Side-chain substitutions in a nanobody directed at glycerol dehydratase

The target was glycerol dehydratase from Geosporobacter, possibly a single domain of it, with the sequence: MAINAKITKPHINVFYHKGSIIAESFNHVIWGIEEEGIPYVIEGKQEETALELACLGAESSNLGVGIGIGKDGLLILHYNKLQKDHPLFRIKLKDSAETLRKIGANAARLVKGIPFKAI

The starting nanobody, numbered sequentially rather than by an antibody scheme, was: QVQLVESGGGLVQAGGSLRLSCAASGSISSIIIMGWYRQAPGKQRELVATITSAGYIYYADSVKGRFTISRDNAKNTVYLQMNSLKPEDTAVYYCRHEILQSGGPKPYWGQGTQVTVSS

Backbone model:
């Protein structure tokens, strides 16, 4: 299966804890990224915390942007130019669909350099 | 307290050039996005150009190829070099930065500097 062969563009990484997070639970985040038109990769990972996942995602992203969704449902948007202990945005996966969508949009808006949507 | 101060505006003939500066002062943490907006009389404020801390640059279509955004991190200063100016560039130009605070990124605005392009 050549799933990864289609993802050669610079992209935002959305990493989640595979053991406890179902990818559909953050669909609104993905739709927020899509509406802003920036490529993304979704990958389940072994790491458990949102911070670790977001940092890993940002560090491995050519765009420097990672979203991490941890075992406990914390969601962090991180930018690799920031210190790891001061993430750009922090929300919970069970927050409203609108909030989830805005976070996805803001990940893409960071790449585009345009104003963030208010959370 | 963060203060943004624009300078470099003025009156110039069509085809001419101006260089705007925006100096940031006060308690500056991390500037995520630096940018320029403009507002012509009777119109909505519009995005002109931005540069992120990672160096990603955005230009509005109306200014591409004529305007150049740059920064001097040592001086906490962002510049807008405006070449080949047209009467439709006449506006108040505002500096706007997204600066990281404890609750997430917050926008800060300068007071504006008038640019008038005569035909």
């Amino acid at each position: 299966m050549a799933i990864n062969a289609k993802i050669t563009k610079p992209h935002i990484n959305v990493f989640y804890h595979k053991g406890s997070i179902i990818a559909e639970s953050f669909n609104h985040v993905i739709w927020g990224i899509e509406e802003e038109g920036i490529p993304y990769v979704i990958e389940g990972k072994q790491e458990e915390t949102a911070l670790e996942l977001a940092c890993l995602g940002a560090e491995s992203s050519n765009l420097g942007v990672g979203i991490g969704i941890g075992k406990d449902g914390l969601l962090i948007l991180h930018y690799n130019k920031l210190q790891k202990d001061h993430p750009l945005f922090r929300i919970k996966l069970k927050d409203s669909a609108e909030t989830l969508r805005k976070i996805g949009a803001n990940a893409a808006r960071l790449v585009k350099g345009i104003p963030f949507k208010a959370i | 307290q963060v203060q943004l101060v624009e300078s470099g505006g003025g009156l110039v003939q069509a085809g001419g050039s101006l260089r705007l500066s925006c100096a940031a002062s006060g308690s500056i943490s991390s500037i995520i996005i630096m940018g320029w907006y403009r507002q012509a009389p009777g119109k909505q404020r519009e995005l002109v150009a931005t540069i992120t801390s990672a160096g990603y640059i955005y230009y509005a279509d109306s200014v591409k190829g004529r305007f150049t955004i740059s920064r001097d991190n040592a001086k906490n200063t962002v510049y807008l070099q405006m070449n080949s100016l047209k009467p439709e560039d006449t506006a108040v130009y505002y500096c706007r930065h997204e600066i990281l605070q404890s609750g997430g990124p917050k926008p800060y605005w300068g007071q504006g500097t008038q640019v008038t392009v005569s035909s």

All structures and binding outcomes described here were predicted by computer, and none was measured.

The first mutant carried Gly104→Leu in CDR3, where the glycine only grazed the target's Leu88. When binding was modelled, the substitution hurt it severely, and the starting design remained the incumbent. The mutant could not be placed reliably on the target. A bulky hydrophobic group may have disturbed the loop, but so faint an original contact offered little explanation.

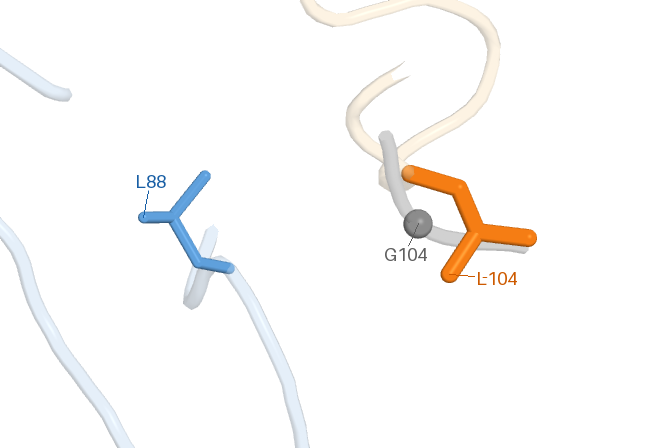
Gly104→Leu beside the target's Leu88, with the old side chain in gray, the new one in orange and the target in blue. In every panel, a dashed line is a polar contact in that particular model; the description keeps to bonds found in a majority of the models.

Glu98→Leu altered a CDR3 residue that lay against the target's Phe116. This variant was predicted to be a far weaker binder than the incumbent and was discarded. No dependable binding mode emerged. Although leucine ordinarily suits an aromatic neighbour, the glutamate's charge or shape may have helped to organise the loop.

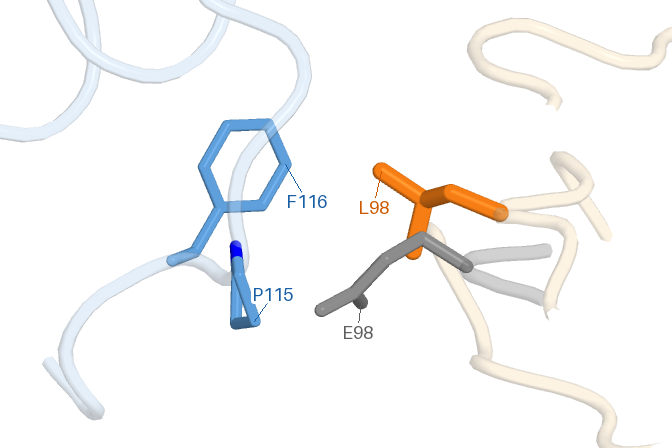
Glu98→Leu with the target's Pro115 and Phe116.

The next mutant combined Leu100→Phe and Ser102→Lys in CDR3. The leucine had rested on the target's Leu82, His86 and Leu88, while the serine just reached His86. The pair improved predicted affinity, and both substitutions were carried forward. Phe100 kept the leucine's partners and added the target's Pro87, whereas Lys102 made no persistent contact. Elsewhere, the binder's Ile32 lost the target's Leu82 and Leu88, and its Ala54 stopped packing against the target's Tyr79. The broader ring probably covered this largely nonpolar patch better, although this mutant did not separate the two substitutions.

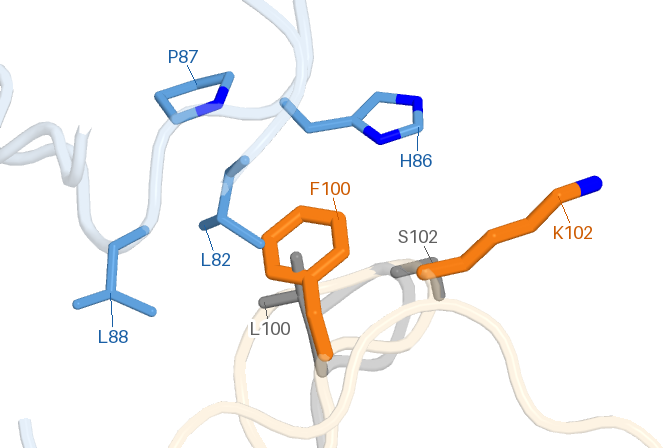
Leu100→Phe and Ser102→Lys with the target's Leu82, His86, Pro87 and Leu88.

Glu98→Asp and Pro105→Leu were then made together in CDR3. Both original residues touched the target's Phe116, and the proline also met its Leu88 and Phe89. Calculations indicated that the pair strongly disfavored complex formation, so the incumbent stood. The complex had no well-defined arrangement. Shortening the acidic side chain or removing the proline's backbone constraint could each have unsettled the loop.

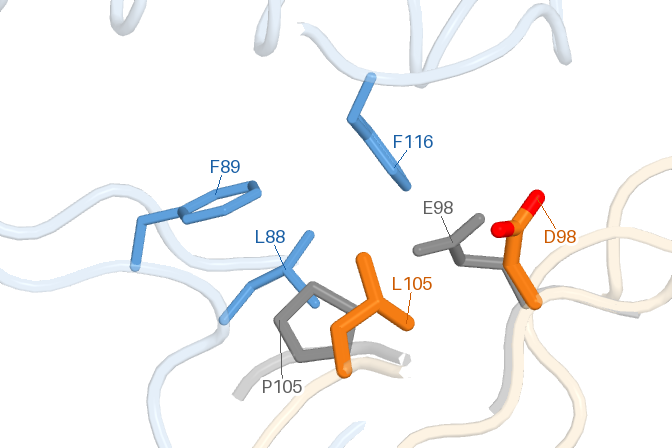
Pro105→Leu and Glu98→Asp with the target's Leu88, Phe89 and Phe116.

In CDR2, Tyr58→Met replaced a ring that leaned on the target's Ile114. On evaluation, the substitution helped predicted binding, and this mutant became the incumbent. Met58 touched both Ile114 and Lys112 of the target, although the binder's Phe100 lost contact with the target's Pro87. The flexible methionine plausibly followed the aliphatic part of the lysine more closely than a rigid ring could.

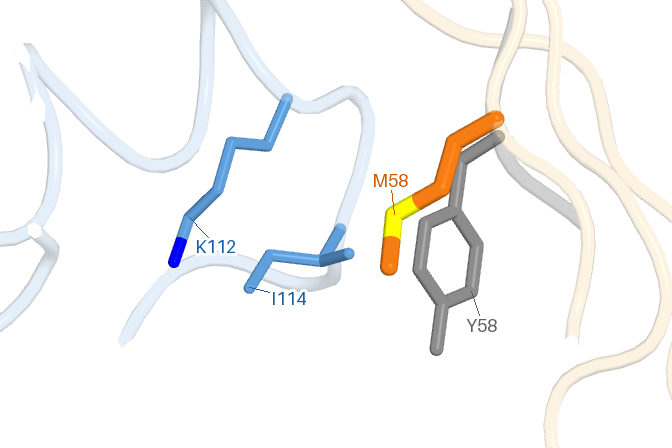
Tyr58→Met with the target's Lys112 and Ile114.

Glu98→Val exchanged the glutamate beside the target's Phe116 for a short, branched residue. The variant was computed to bind much more weakly than the incumbent and was not kept. It adopted no reliable orientation on the target. Together with the leucine result, this suggested that hydrophobicity could not replace whatever the glutamate's reach and charge supplied.

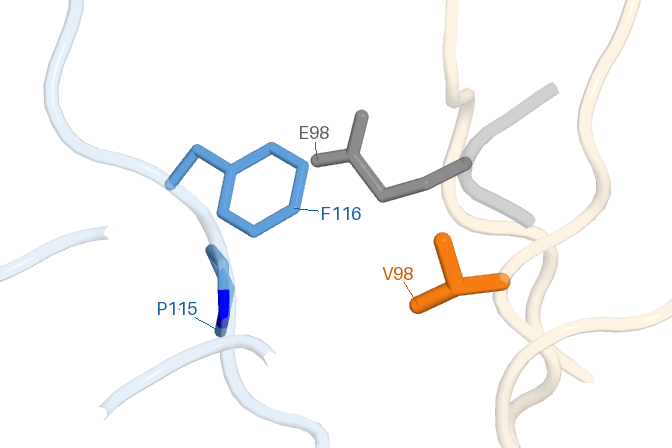
Glu98→Val with the target's Pro115 and Phe116.

Tyr56→Ile in CDR2 was paired with Pro105→Arg. The tyrosine had formed a hydrogen bond to the backbone of the target's Asn62 and touched its Leu63, while the proline sat against its Leu88, Phe89 and Phe116. Predicted affinity fell sharply, and neither substitution was retained. New contacts could not be assigned with confidence. A charge on that hydrophobic surface may have been costly, as may the loss of the tyrosine's ring and hydroxyl.

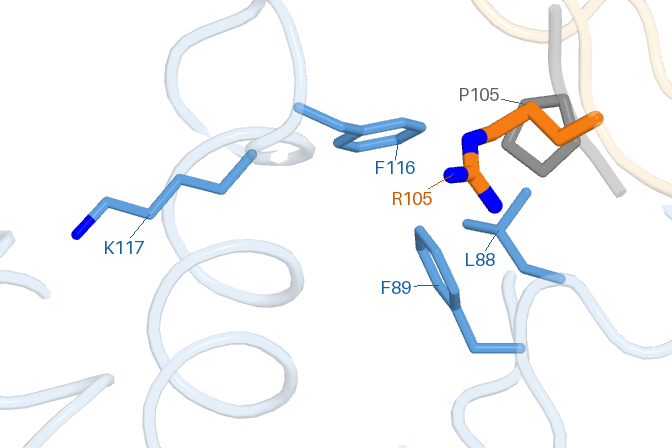
Pro105→Arg with the target's Leu88, Phe89, Phe116 and Lys117.

Another mutant joined Ala54→Gln in CDR2 with Gly104→Glu. The alanine's backbone was hydrogen-bonded to the target's Tyr79, and the glycine brushed its Leu88. According to the calculations, the pair favored complex formation, and both entered the incumbent. Gln54 preserved the backbone bond and also packed against Tyr79, Glu104 had no lasting partner, and the binder's Phe100 regained the target's Pro87. The glutamine's added packing may have helped, but its contribution was not isolated. Glycine was evidently dispensable at position 104, at least in this combination.

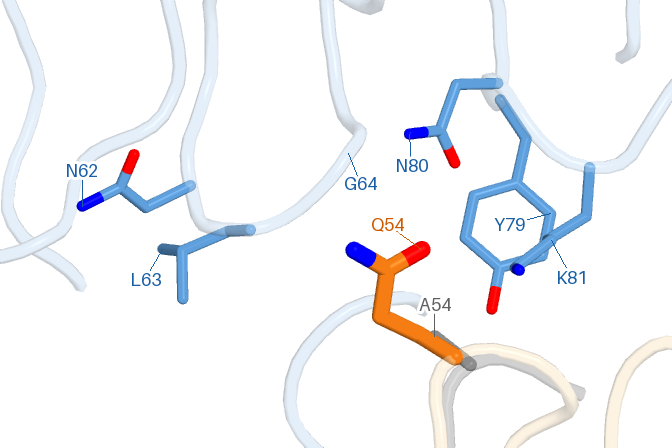
Ala54→Gln with the target's Asn62, Leu63, Gly64, Tyr79, Asn80 and Lys81.

Tyr56→Asp changed a residue that by then rested against the target's Lys112. Binding was computed for this substitution, which harmed it greatly, and the tyrosine stayed. No convincing complex formed, despite the possibility of pairing an acid with the lysine. The position seemed to depend more on the ring's reach and surface than on complementary charge.

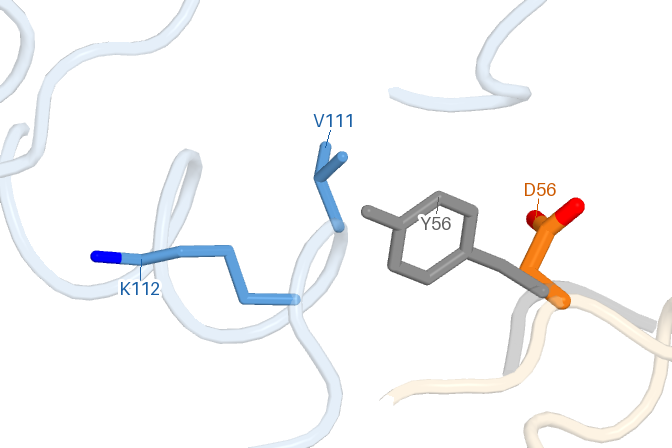
Tyr56→Asp, superposed on the earlier design's pose, with the target's Val111 and Lys112.

Phe100→Ile removed the ring that spanned the target's Leu82, His86, Pro87 and Leu88. This variant was a far weaker predicted binder than the incumbent and was set aside. Of those partners, Ile100 retained only Leu82. The binder's Ile32 gained the target's Leu88 and Phe116, and its Tyr56 gained the target's Val111, without making up the difference. A side chain branched close to the backbone was probably too compact to cover the patch.

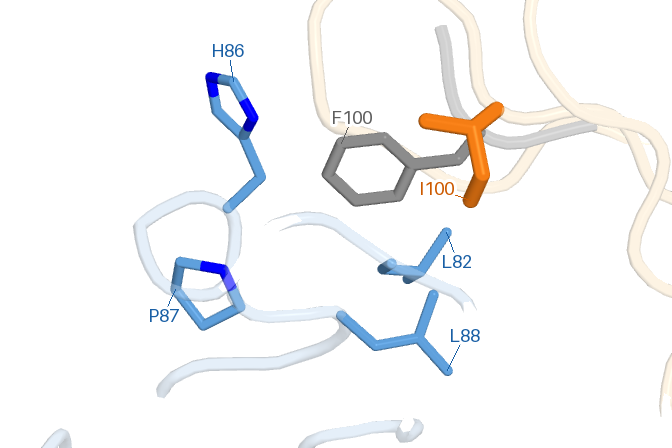
Phe100→Ile with the target's Leu82, His86, Pro87 and Leu88.

In CDR1, Ser30→Glu lengthened a residue that scarcely reached the target's Leu82. It left predicted affinity about as it was, and the serine was kept. Glu30 packed against Leu82 and hydrogen-bonded to the target's His86 and Gln83 backbone, while the binder's Ile32 also regained Leu82. These polar bonds may merely have repaid the cost of taking a carboxylate out of water.

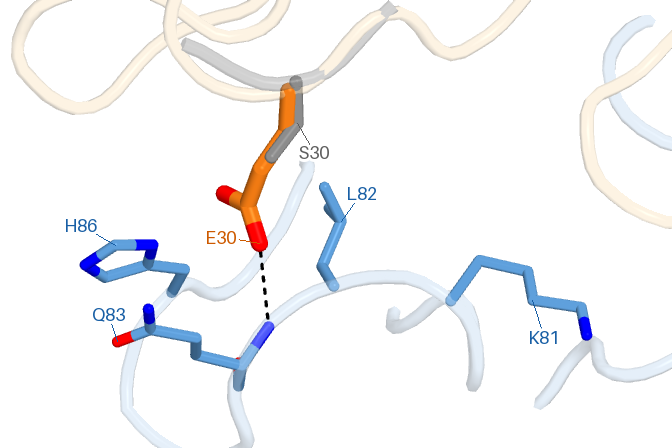
Ser30→Glu with the target's Lys81, Leu82, Gln83 and His86.

Arg96→Ile and Gly103→Met were introduced together in CDR3, where the arginine lay on the target's Pro115 and the glycine skimmed its Pro87. The calculations showed complex formation to be heavily disfavored, leaving the incumbent in place. The mutant's position on the target was uncertain. Either the loss of the long arginine or reduced loop flexibility could have been responsible.

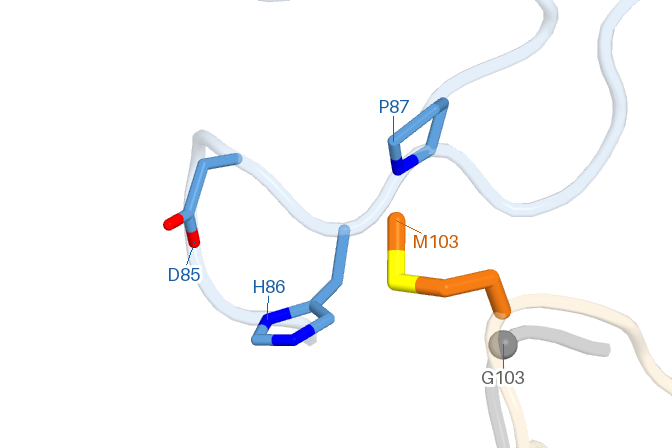
Gly103→Met with the target's Asp85, His86 and Pro87.

Arg96→Tyr replaced the same neighbour of the target's Pro115, this time alone. Modelled binding suffered greatly, and the arginine was retained. Tyr96 still touched Pro115, but the binder's framework Leu47 lost the target's Ile114, and its Tyr56 moved from the target's Lys112 to Leu63. The ring may have shifted the nanobody on the surface, or the arginine's charge may have mattered.

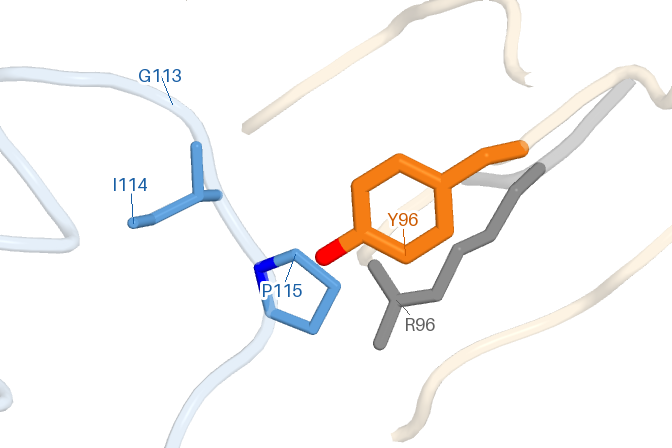
Arg96→Tyr with the target's Gly113, Ile114 and Pro115.

Thr50→Gln and Gln54→Ile both altered CDR2. The threonine had touched the target's Gly113 and hydrogen-bonded to its backbone, while Gln54 met the target's Tyr79 through packing and a backbone hydrogen bond. The variant was expected to bind far less well than the incumbent and was dropped. No trustworthy geometry was obtained. A longer residue at position 50 might not fit so near the target's backbone, though the isoleucine could equally have contributed.

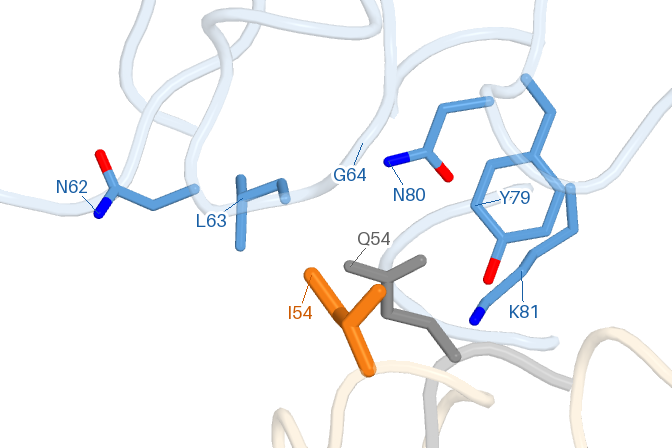
Gln54→Ile with the target's Asn62, Leu63, Gly64, Tyr79, Asn80 and Lys81.

Ser53→Ile in CDR2 accompanied Phe100→Leu. The serine had hydrogen-bonded to the target's Tyr79 and touched its Lys81, and the phenylalanine covered its Leu82, His86, Pro87 and Leu88. The pair greatly weakened predicted affinity and was not adopted. Ile53 touched Tyr79 without the hydrogen bond, and Leu100 reached only Leu82, although the binder's Ile32 gained the target's Leu82, Leu88 and Phe116. Both the missing hydroxyl and the missing ring were plausible causes.

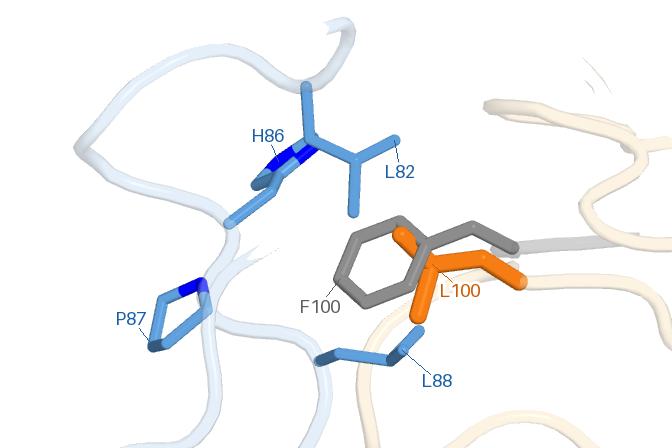
Phe100→Leu with the target's Leu82, His86, Pro87 and Leu88.

Ser53→Arg and Tyr56→Leu replaced, respectively, the partner of the target's Tyr79 and Lys81 and a partner of its Lys112. By calculation, they strongly disfavored the complex, and the incumbent was unchanged. The nanobody docked differently, with Arg53 hydrogen-bonded to the backbone of the target's Glu34 and Leu56 against its Ile30 and Ile42. These contacts probably reflected a poor alternative taken once the original site no longer fitted.

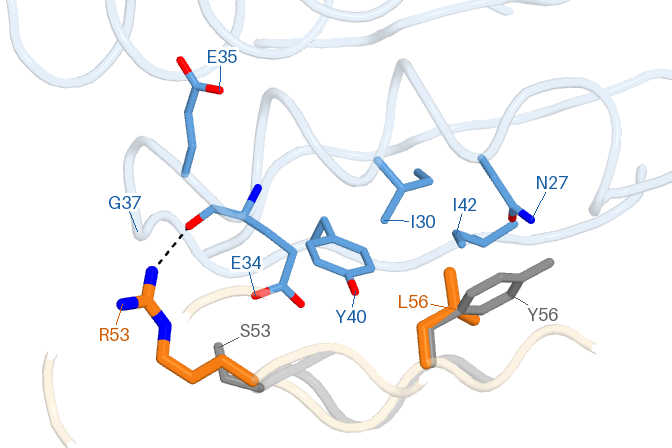
Tyr56→Leu and Ser53→Arg, with the earlier binder superposed on the mutant's pose, beside the target's Asn27, Ile30, Glu34, Glu35, Gly37, Tyr40 and Ile42.

Phe100→Leu was also made alone, restoring the starting residue opposite the target's Leu82, His86, Pro87 and Leu88. When evaluated, the reversion hurt predicted binding severely, so phenylalanine remained. No secure placement was found. This isolated the value of the ring in the incumbent, although the contacts did not explain why leucine had supported a defined complex in other backgrounds.

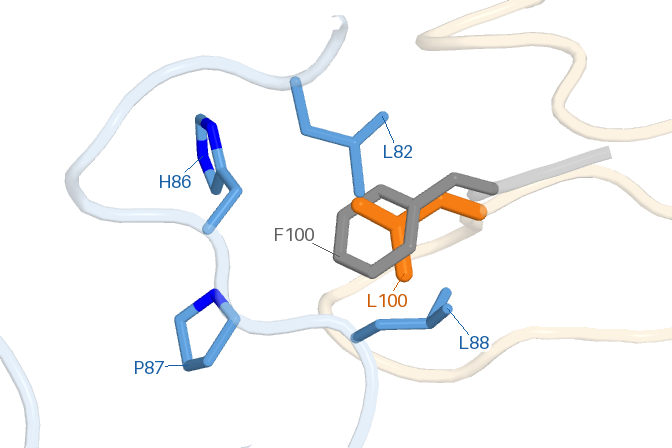
Phe100→Leu beside Leu82, His86, Pro87 and Leu88 of the target.

Ile33→Thr in CDR1 was combined with Arg96→Glu, at positions that touched the target's Gly113 and Pro115, respectively. The variant was modelled as a much weaker binder than the incumbent and was rejected. Its binding mode was unresolved. The result agreed with the other replacements of Arg96, but the effect of charge reversal could not be separated from that of a smaller, more polar residue at position 33.

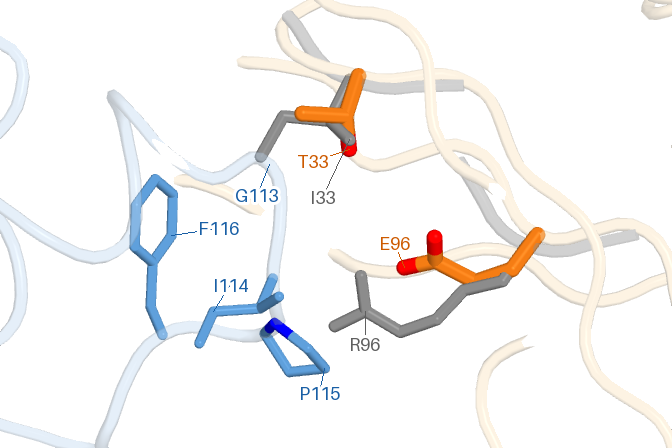
Ile33→Thr and Arg96→Glu, superposed on the earlier design's pose, with the target's Gly113, Ile114, Pro115 and Phe116.

The best design overall carried Ala54→Gln, Tyr58→Met, Leu100→Phe, Ser102→Lys and Gly104→Glu. It was predicted to bind far better than the starting nanobody, through a confidently modelled interface, and its sequence was: QVQLVESGGGLVQAGGSLRLSCAASGSISSIIIMGWYRQAPGKQRELVATITSQGYIMYADSVKGRFTISRDNAKNTVYLQMNSLKPEDTAVYYCRHEIFQKGEPKPYWGQGTQVTVSS

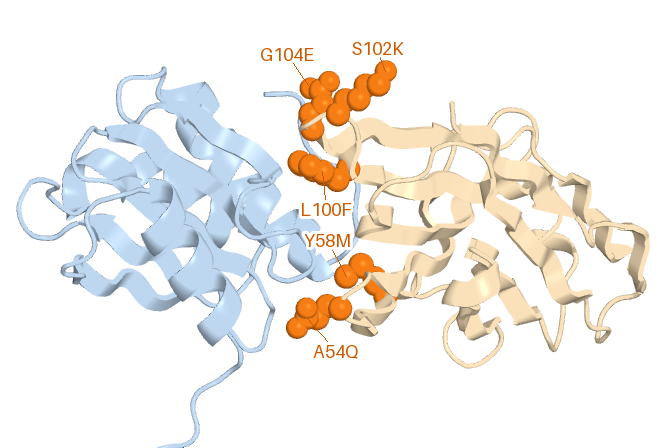
The whole final complex, with the target in pale blue, the binder in pale orange and the side chains that differ from the start as orange spheres.

Taken together, the predictions favored a CDR3 with an aromatic ring at position 100, spread across the target's Leu82, His86, Pro87 and Leu88. They also favored keeping the long, charged Arg96 and Glu98 against the target's Pro115 and Phe116, even though neither formed a salt bridge with the target. Pro105 appeared suited to the target's Leu88, Phe89 and Phe116, but was only ever replaced alongside another residue. In CDR2, the preferred residues beside the target's Lys112 were aromatic Tyr56 and flexible, nonpolar Met58. Paired substitutions gave more tentative support to the small hydroxyl residues Thr50 and Ser53, hydrogen-bonded to the target's Gly113 backbone and Tyr79, respectively, and to Gln54 against that same tyrosine. The binder's Ile32, Ile33, Tyr37 and Leu47 completed the packing on the target's Tyr79, Gly113, Pro115 and Ile114, in that order.

The predictions disfavored branched aliphatic residues at binder positions 98 and 100, tyrosine at 96, aspartate at 56 and leucine at 104, and they gave no clear reward for extra hydrogen bonds from position 30. On the whole, they favored broader coverage of the target's nonpolar surfaces, provided that the existing charged and hydrogen-bonding residues of the interface were preserved.